Shaping a minibinder against a Spirochaetales phosphoesterase

The starting design is a helical minibinder of 72 residues that lies across a largely helical face of a phosphoesterase from a Spirochaetales bacterium. All structures and outcomes here are computed, and none has been tested by experiment.

Target: MGKYLIFSDLHGERRALELLLEQIDLLEIDLFVCAGDVGMERVSDLLAPLPLLLVRGNCDFHRPAPPRYATATFEGRTLFVTHGHIVRSWEEAPHPLTTEDLFISGHTHVASLTHPSGGPICLNPGSLSSPRDYSPPSYALLSRGKIVIKSLLDGSLLAQIELTELSPL

Starting design: QRFSREFFRELERFSPFFGRRFARTIRRRLRRRGGESPEALARYARELVGRARPKFRDFLRRLVAKYRRLAQ

A model of the two together, with the target as the first chain:
Amino acid sequence: MGKYLIFSDLHGERRALELLLEQIDLLEIDLFVCAGDVGMERVSDLLAPLPLLLVRGNCDFHRPAPPRYATATFEGRTLFVTHGHIVRSWEEAPHPLTTEDLFISGHTHVASLTHPSGGPICLNPGSLSSPRDYSPPSYALLSRGKIVIKSLLDGSLLAQIELTELSPL
Amino acid sequence: QRFSREFFRELERFSPFFGRRFARTIRRRLRRRGGESPEALARYARELVGRARPKFRDFLRRLVAKYRRLAQ
């Protein structure tokens, strides 16, 4: 099983995406996930042949519009992906999320990885291009056994949560 | 070798931006994984088939078959 690479709030900065693609191993990535405000057309062409799950951000006006939210599955966990300008927290999601699931959002341009009591793991990968609060540009990797947030600038670890494996025996 | 140069040229046919960026990244990763022999290229293409969007799979399968033949 490969990894999901999660980024957000690119705001049309092709160079930031190119820098990301230069530092990752394509054979390790099964899915790119963008939590909105991609800010450019045809971003999927830059990621070909690998698939992209993209949701609509508040600054995304091109047509056809991406969906407002989407779901994916990673090793038994449901990933609920939204930008965060309409569905603002995991409590507002249109279906329940377990404590094993992920609520993935963007919008704030501030990387965050938390696990609230009674709720899912809440991940914001930060902005790949335009971070706020003195953060570096960042992205996240979801892999077997962990979620990490990394700096685009030097690959350093910004946050991590260990995951309990959900595969049945 | 000459096989790896042709392989990357064929990958660049997907699109000008994809081919240029991903071809360079793939070459770097292949060198770290044991080289650019026809066998290694076929293995890389086969792994990529499983990850690729449907519209790219037929092309990638043809690359697998080609480089398996060249490996013999």
């Amino acid at each position: 099983m490969g990894k999901y690479l999660i980024f957000s709030d690119l705001h049309g900065e092709r160079r930031a995406l190119e820098l990301l693609l230069e530092q990752i191993d394509l054979l390790e990535i099964d899915l790119f996930v963008c939590a909105g405000d991609v800010g450019m057309e045809r971003v999927s062409d830059l990621l070909a042949p690998l698939p992209l799950l993209l949701v609509r951000g508040n600054c995304d006006f091109h047509r056809p519009a991406p969906p407002r939210y989407a779901t994916a599955t990673f090793e038994g966990r449901t990933l609920f992906v939204t930008h965060g300008h309409i569905v603002r927290s995991w409590e507002e999601a249109p279906h329940p999320l377990t404590t094993e699931d992920l609520f993935i959002s963007g919008h704030t341009h501030v990387a965050s990885l938390t696990h609230p009591s009674g709720g899912p793991i809440c991940l914001n990968p930060g902005s790949l291009s335009s971070p706020r609060d003195y953060s570096p540009p960042s992205y996240a990797l979801l892999s077997r056994g962990k979620i990490v947030i990394k700096s685009l600038l030097d690959g350093s670890l910004l946050a991590q949560i260990e995951l309990t494996e959900l595969s049945p025996l | 070798q000459r096989f790896s140069r042709e392989f990357f040229r064929e990958l660049e046919r997907f699109s000008p931006f994809f081919g240029r960026r991903f071809a360079r990244t793939i070459r770097r990763r292949l060198r770290r994984r044991g080289g650019e022999s026809p066998e290694a290229l076929a293995r890389y293409a086969r792994e990529l088939v499983g990850r690729a969007r449907p519209k790219f799979r037929d092309f990638l399968r043809r690359l697998v078959a080609k480089y398996r033949r060249l490996a013999q």

The binder's second helix lays F17, F18, F22 and I26 against the target's L21, L26, L46, A48 and P49, while its R21 and R24 form salt bridges with target E22. The third helix covers target L27 with Y44, E47 and R51. In the following loop, binder A52, R53 and F56 meet the target loop from A48 to P51. Each step alters the best design so far, called the parent.

The first swap, R53G, is predicted to weaken affinity greatly. The binder's arginine hydrogen-bonds to the backbone of target S44, lies against A48, L50 and P51, and makes a backbone-to-backbone hydrogen bond with P49. With glycine, no reliable placement emerges. Glycine removes the side chain and loosens the loop, and either could matter. The parent stays.

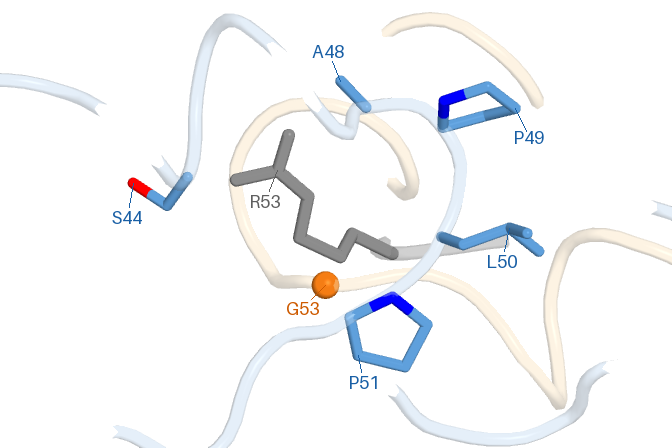
R53G, with the old side chain in gray, the new residue in orange, and target S44 and A48 to P51 in blue. Dashes in these pictures mark polar contacts in a single prediction; the text goes by what most predictions agree on, which may be fewer bonds.

Next the binder is changed by R29L, and predicted binding suffers. Binder R29 rests against target D25, whereas the leucine variant has no dependable pose. A positive side chain plausibly suits this acidic neighbor better than a hydrocarbon does. Arginine is kept.

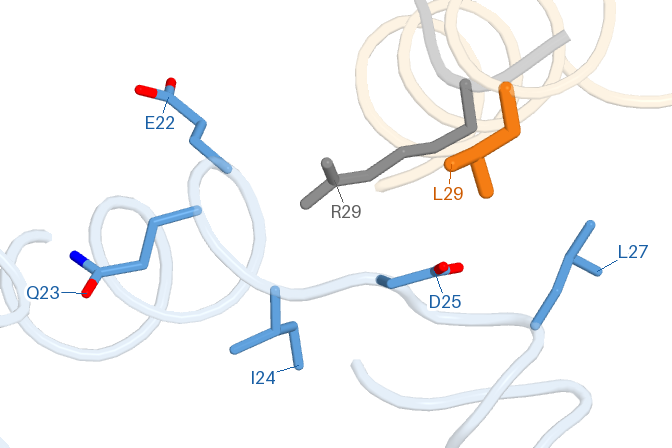
R29L near target E22, Q23, I24, D25 and L27.

Against the parent, F22I is predicted to make a better binder. The phenylalanine touches target L21 and L26, and the isoleucine touches L21 and E22. Elsewhere, binder S15 gains a hydrogen bond to the backbone of target A48 and binder F17 reaches target L26, though F18 and R21 each lose a contact. The smaller, branched side chain may let the helix settle more comfortably. This variant becomes the parent.

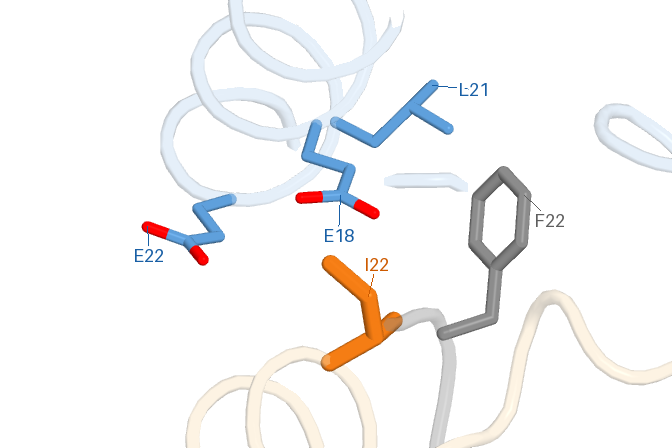
F22I near target E18, L21 and E22, with the old binder laid onto the new pose.

With E47R, the modelled interface likely improves on the parent's. Binder E47 lies against target L27, which the arginine only grazes, so direct contact does not explain the gain. The binder shifts, and its F17 trades target L26 for R14, L17 and E18. Reversing the charge may also suit a region containing target E28 and D30, although the arginine makes no salt bridge. E47R is carried forward.

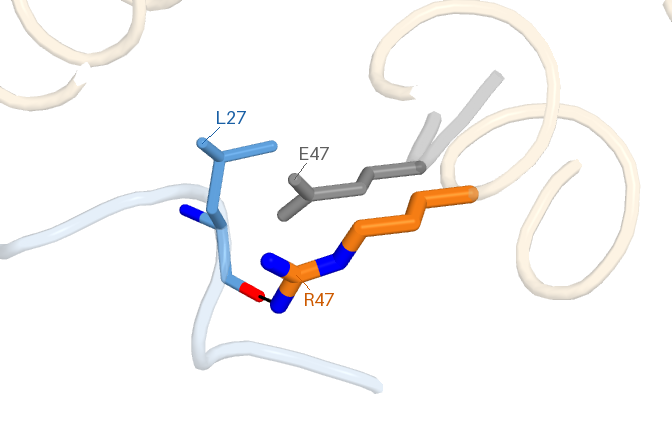
E47R beside target L27.

The F17Q variant is set against the parent, and its predicted binding is far inferior. The binder's ring spans target R14, L17, E18, L21 and L46; glutamine merely brushes R14, D45 and L46. Binder S15 also loses its hydrogen bond. A flexible, polar amide seems a poor substitute for a broad ring over these leucines, and F17 stays.

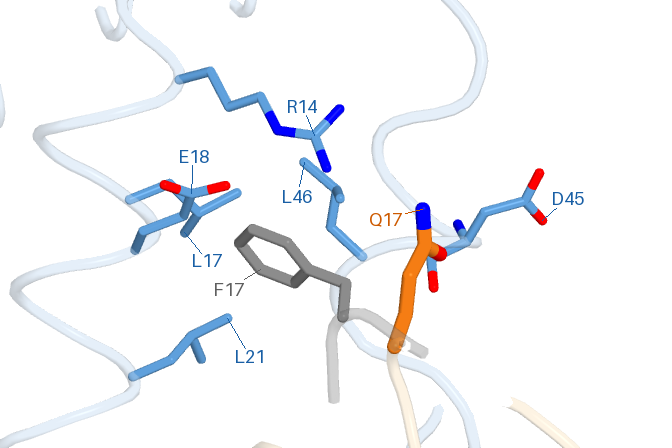
F17Q among target R14, L17, E18, L21, D45 and L46.

A52I sharply lowers predicted affinity. Both alanine and isoleucine touch target P49, so the added bulk finds no new partner. Meanwhile binder F17 loses target R14 and L17, and binder F18 loses target F32. The larger side chain may disturb the seating of the whole binder. The swap is dropped.

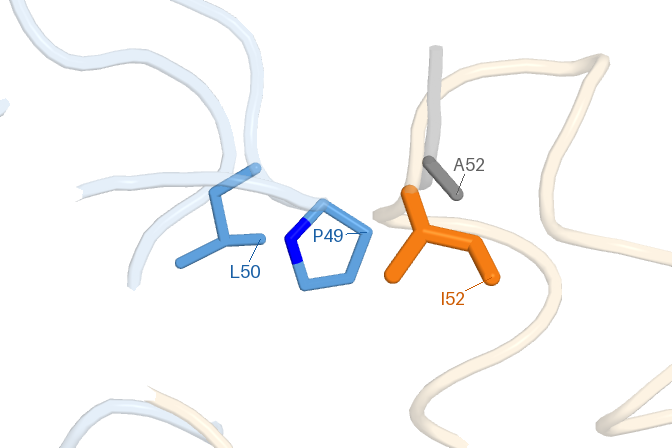
A52I beside target P49 and L50.

Changing the binder by R53Y brings a severe impairment of computed binding. In this parent, binder R53 hydrogen-bonds to the backbones of target S44 and L50 and lies along the loop between them. The tyrosine variant cannot be placed reliably. Size alone is evidently not enough, perhaps because a rigid phenol cannot reproduce arginine's reach and multiple hydrogen-bond donors. The parent stands.

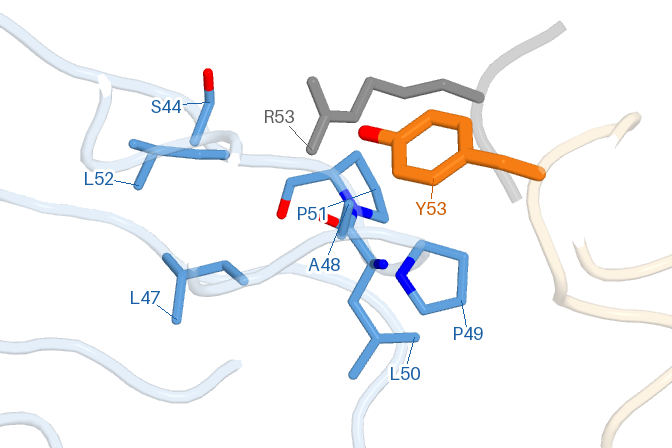
R53Y near target S44 and L47 to L52.

Together, S15D and F56H are predicted to leave a much poorer binder. In the parent, S15 hydrogen-bonds to the backbone of target A48, and F56 covers A48 and P49. The variant has no trustworthy pose. Aspartate lacks serine's hydroxyl donor and histidine is more polar than phenylalanine, but the blame cannot be divided between them. Neither is kept.

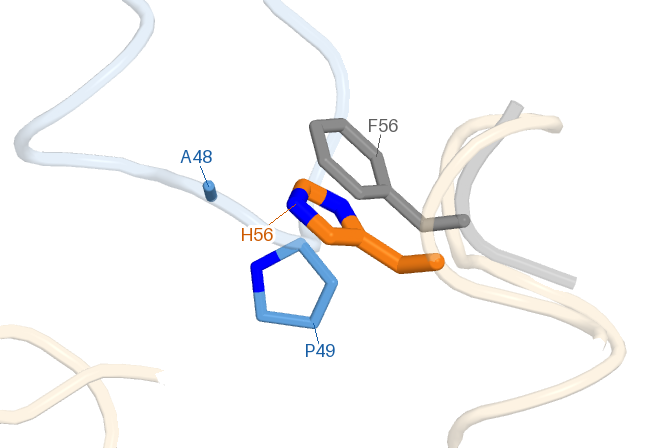
F56H, one of the two swaps, beside target A48 and P49.

The modelled interface with F18T is likely worse than the parent's. Binder F18 reaches target L26, F32 and the stretch from L47 to L50. Threonine retains only L47 and adds a hydrogen bond to the backbone of L46. Binder I22 picks up target P49 and L50, but these gains apparently fail to repay the loss of so much nonpolar contact. Phenylalanine remains.

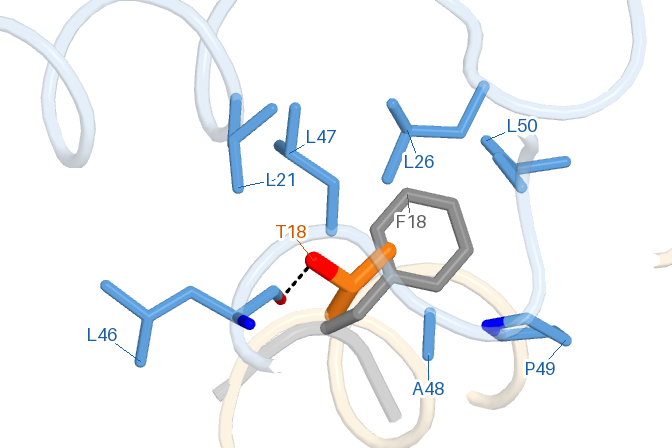
F18T among target L21, L26 and L46 to L50.

Compared with the parent, the I22V variant shows inferior predicted binding. Binder I22 now rests on target L26 and L27, while valine, one carbon shorter, scarcely reaches L21 and L26. The pose moves, and binder F17 loses target R14 and L17. Taken with the earlier phenylalanine, this suggests a preferred size, with isoleucine between too much and too little. I22 is retained.

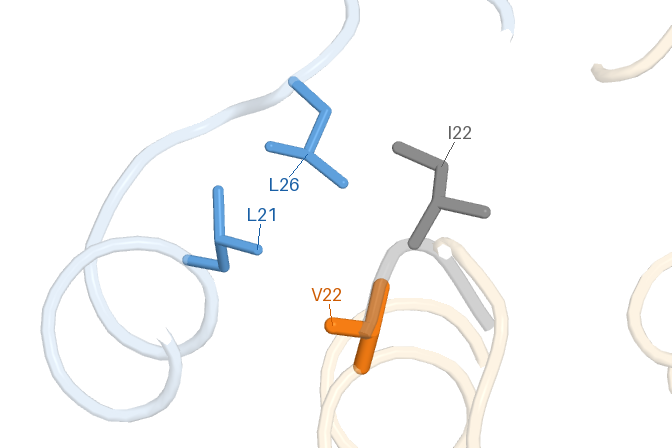
I22V near target L21 and L26, with the old binder laid onto the new pose.

A52V is expected to weaken affinity substantially. Valine touches target P49 just as alanine does, but binder F17 loses target L17 and binder I22 loses target L27, despite some gains for F18 and R53. Valine and isoleucine both branch close to the backbone, and the binder loop may have no room for that shape. Alanine stays.

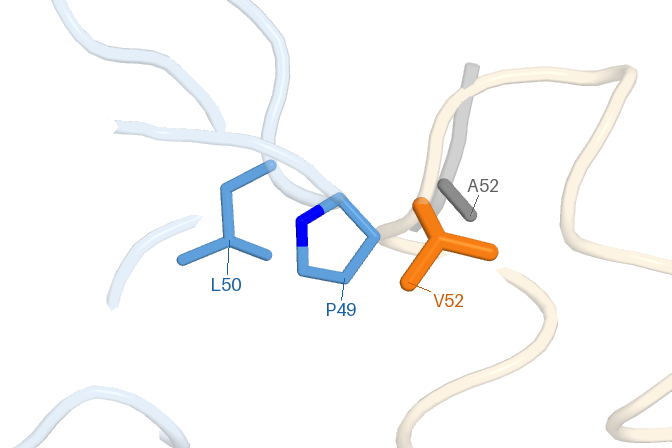
A52V beside target P49 and L50.

The binder is now changed by F18W and I26A, and computed binding declines. Tryptophan keeps target L26 and P49 and hydrogen-bonds to the backbone of A48, but gives up F32, L47 and L50. At binder position 26, a faint touch on target L27 gives way to no lasting contact. The larger ring may fit less well, although this pair cannot isolate its effect. Both swaps are discarded.

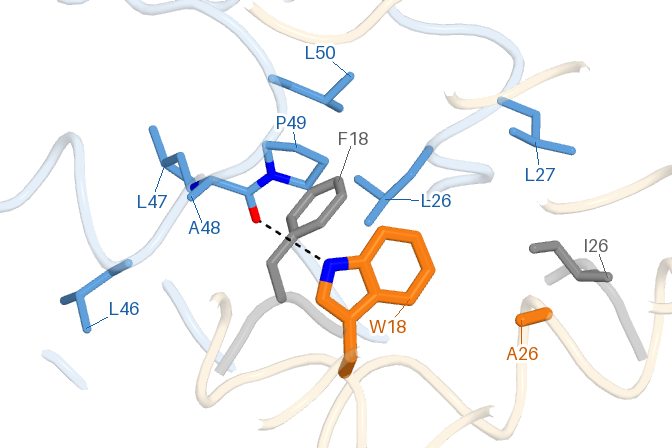
F18W and I26A near target L26, L27 and L46 to P49 and L50.

S15R is predicted to give a far poorer binder than the parent. The serine's hydrogen bond to the backbone of target A48 gives way to a complex with no dependable arrangement. Arginine can donate hydrogen bonds too, but is probably too long for such a close approach. A need for small, neutral serine would also fit the result of the pair containing S15D. The parent is unchanged.

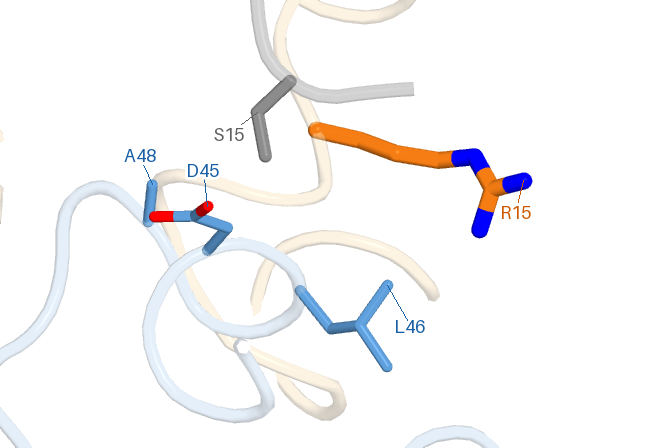
S15R near target D45, L46 and A48, with the variant laid onto the earlier design's pose.

With R53P, the predicted interface is likely much worse. The arginine's hydrogen bonds to target S44, P49 and L50 belong to a pose that can no longer be recovered reliably. Proline lacks both the long donor side chain and a backbone NH, and it constrains the loop, so several causes are possible. R53 is kept.

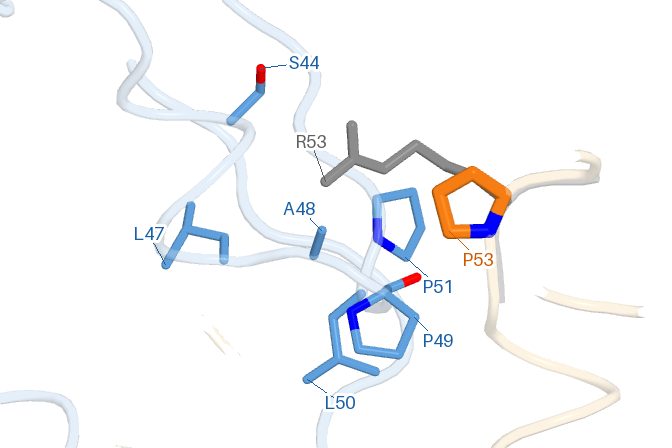
R53P near target S44 and L47 to P51.

The variant carrying R21H and F56M is set against the parent, and its modelled binding is superior. Histidine keeps the arginine's contacts with target E18 and L21 but loses the salt bridge to E22. Methionine covers target A48 and P49 as phenylalanine did. Binder T25 gains a hydrogen bond to the backbone of target L26, while binder F18 loses target L26 and F32, and binder R20 comes near the like charge of target R14. These mixed changes do not clearly explain the gain, and neither swap can take the credit alone. Both pass into the new parent.

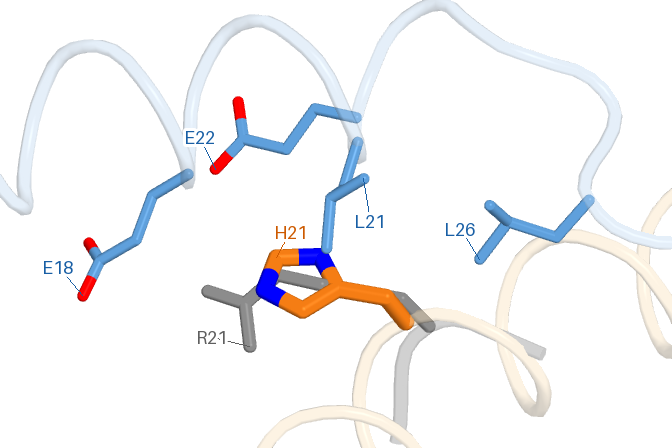
R21H, one of the two swaps, near target E18, L21, E22 and L26.

Combining L48I with R53M greatly reduces predicted affinity. In the parent, binder L48 touches target L27 and binder R53 holds its hydrogen-bond network around target S44, P49 and L50. The variant yields no reliable pose. Methionine is long and flexible but has no side-chain donors, which fits the other losses at position 53, though L48I may contribute. Neither swap is taken.

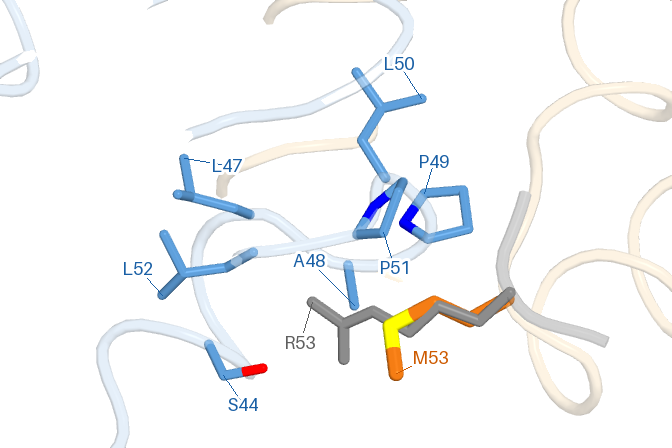
R53M, one of the two swaps, near target S44 and L47 to L52.

Changing the binder by H21M enhances predicted binding. Histidine touches target E18 and L21, and methionine touches only L21, a leucine that plausibly suits its flexible, nonpolar chain. Elsewhere, binder R28 gains hydrogen bonds to the backbones of target E22 and I24, and binder R47 gains one to that of L27. The benefit may lie partly in these indirect changes. H21M is adopted.

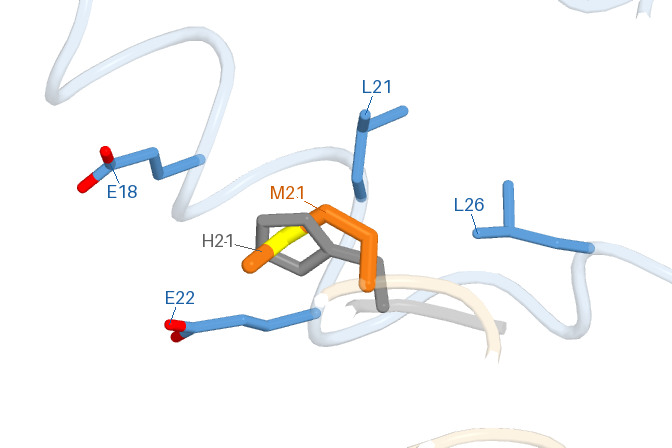
H21M near target E18, L21, E22 and L26.

That variant is the best design overall. It differs from the start by R21M, F22I, E47R and F56M, is predicted to bind far better, and has a confidently modelled interface.

Final design: QRFSREFFRELERFSPFFGRMIARTIRRRLRRRGGESPEALARYARRLVGRARPKMRDFLRRLVAKYRRLAQ

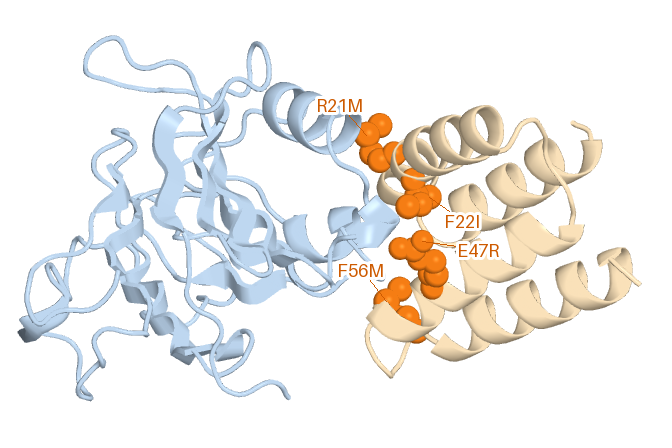
The final complex, with the target in pale blue, the binder in pale orange, and the side chains that differ from the start as orange spheres.

On this target, the predictions favor a nonpolar center bordered by hydrogen bonds to the target's backbone. Phenylalanines at binder positions 17 and 18 cover the leucine-rich surface from target L17 and L21 across to L46 and L50, and smaller polar replacements fare worse. Position 22 does best with isoleucine against target L26 and L27, and position 21 with methionine against target L21, even at the cost of a salt bridge.

Around the target loop from A48 to P51, the predictions favor arginine at binder position 53, serine at 15 and alanine at 52, with methionine or phenylalanine acceptable at 56. Along the acidic edge from target D25 to D30, they favor arginine at binder positions 29 and 47; R51 also pairs with target D30, though it is never varied. The changes to avoid are replacing binder R53, putting a long charged side chain at 15, branching at 52, and trimming the nonpolar side chains at 17, 18 or 22 below these sizes.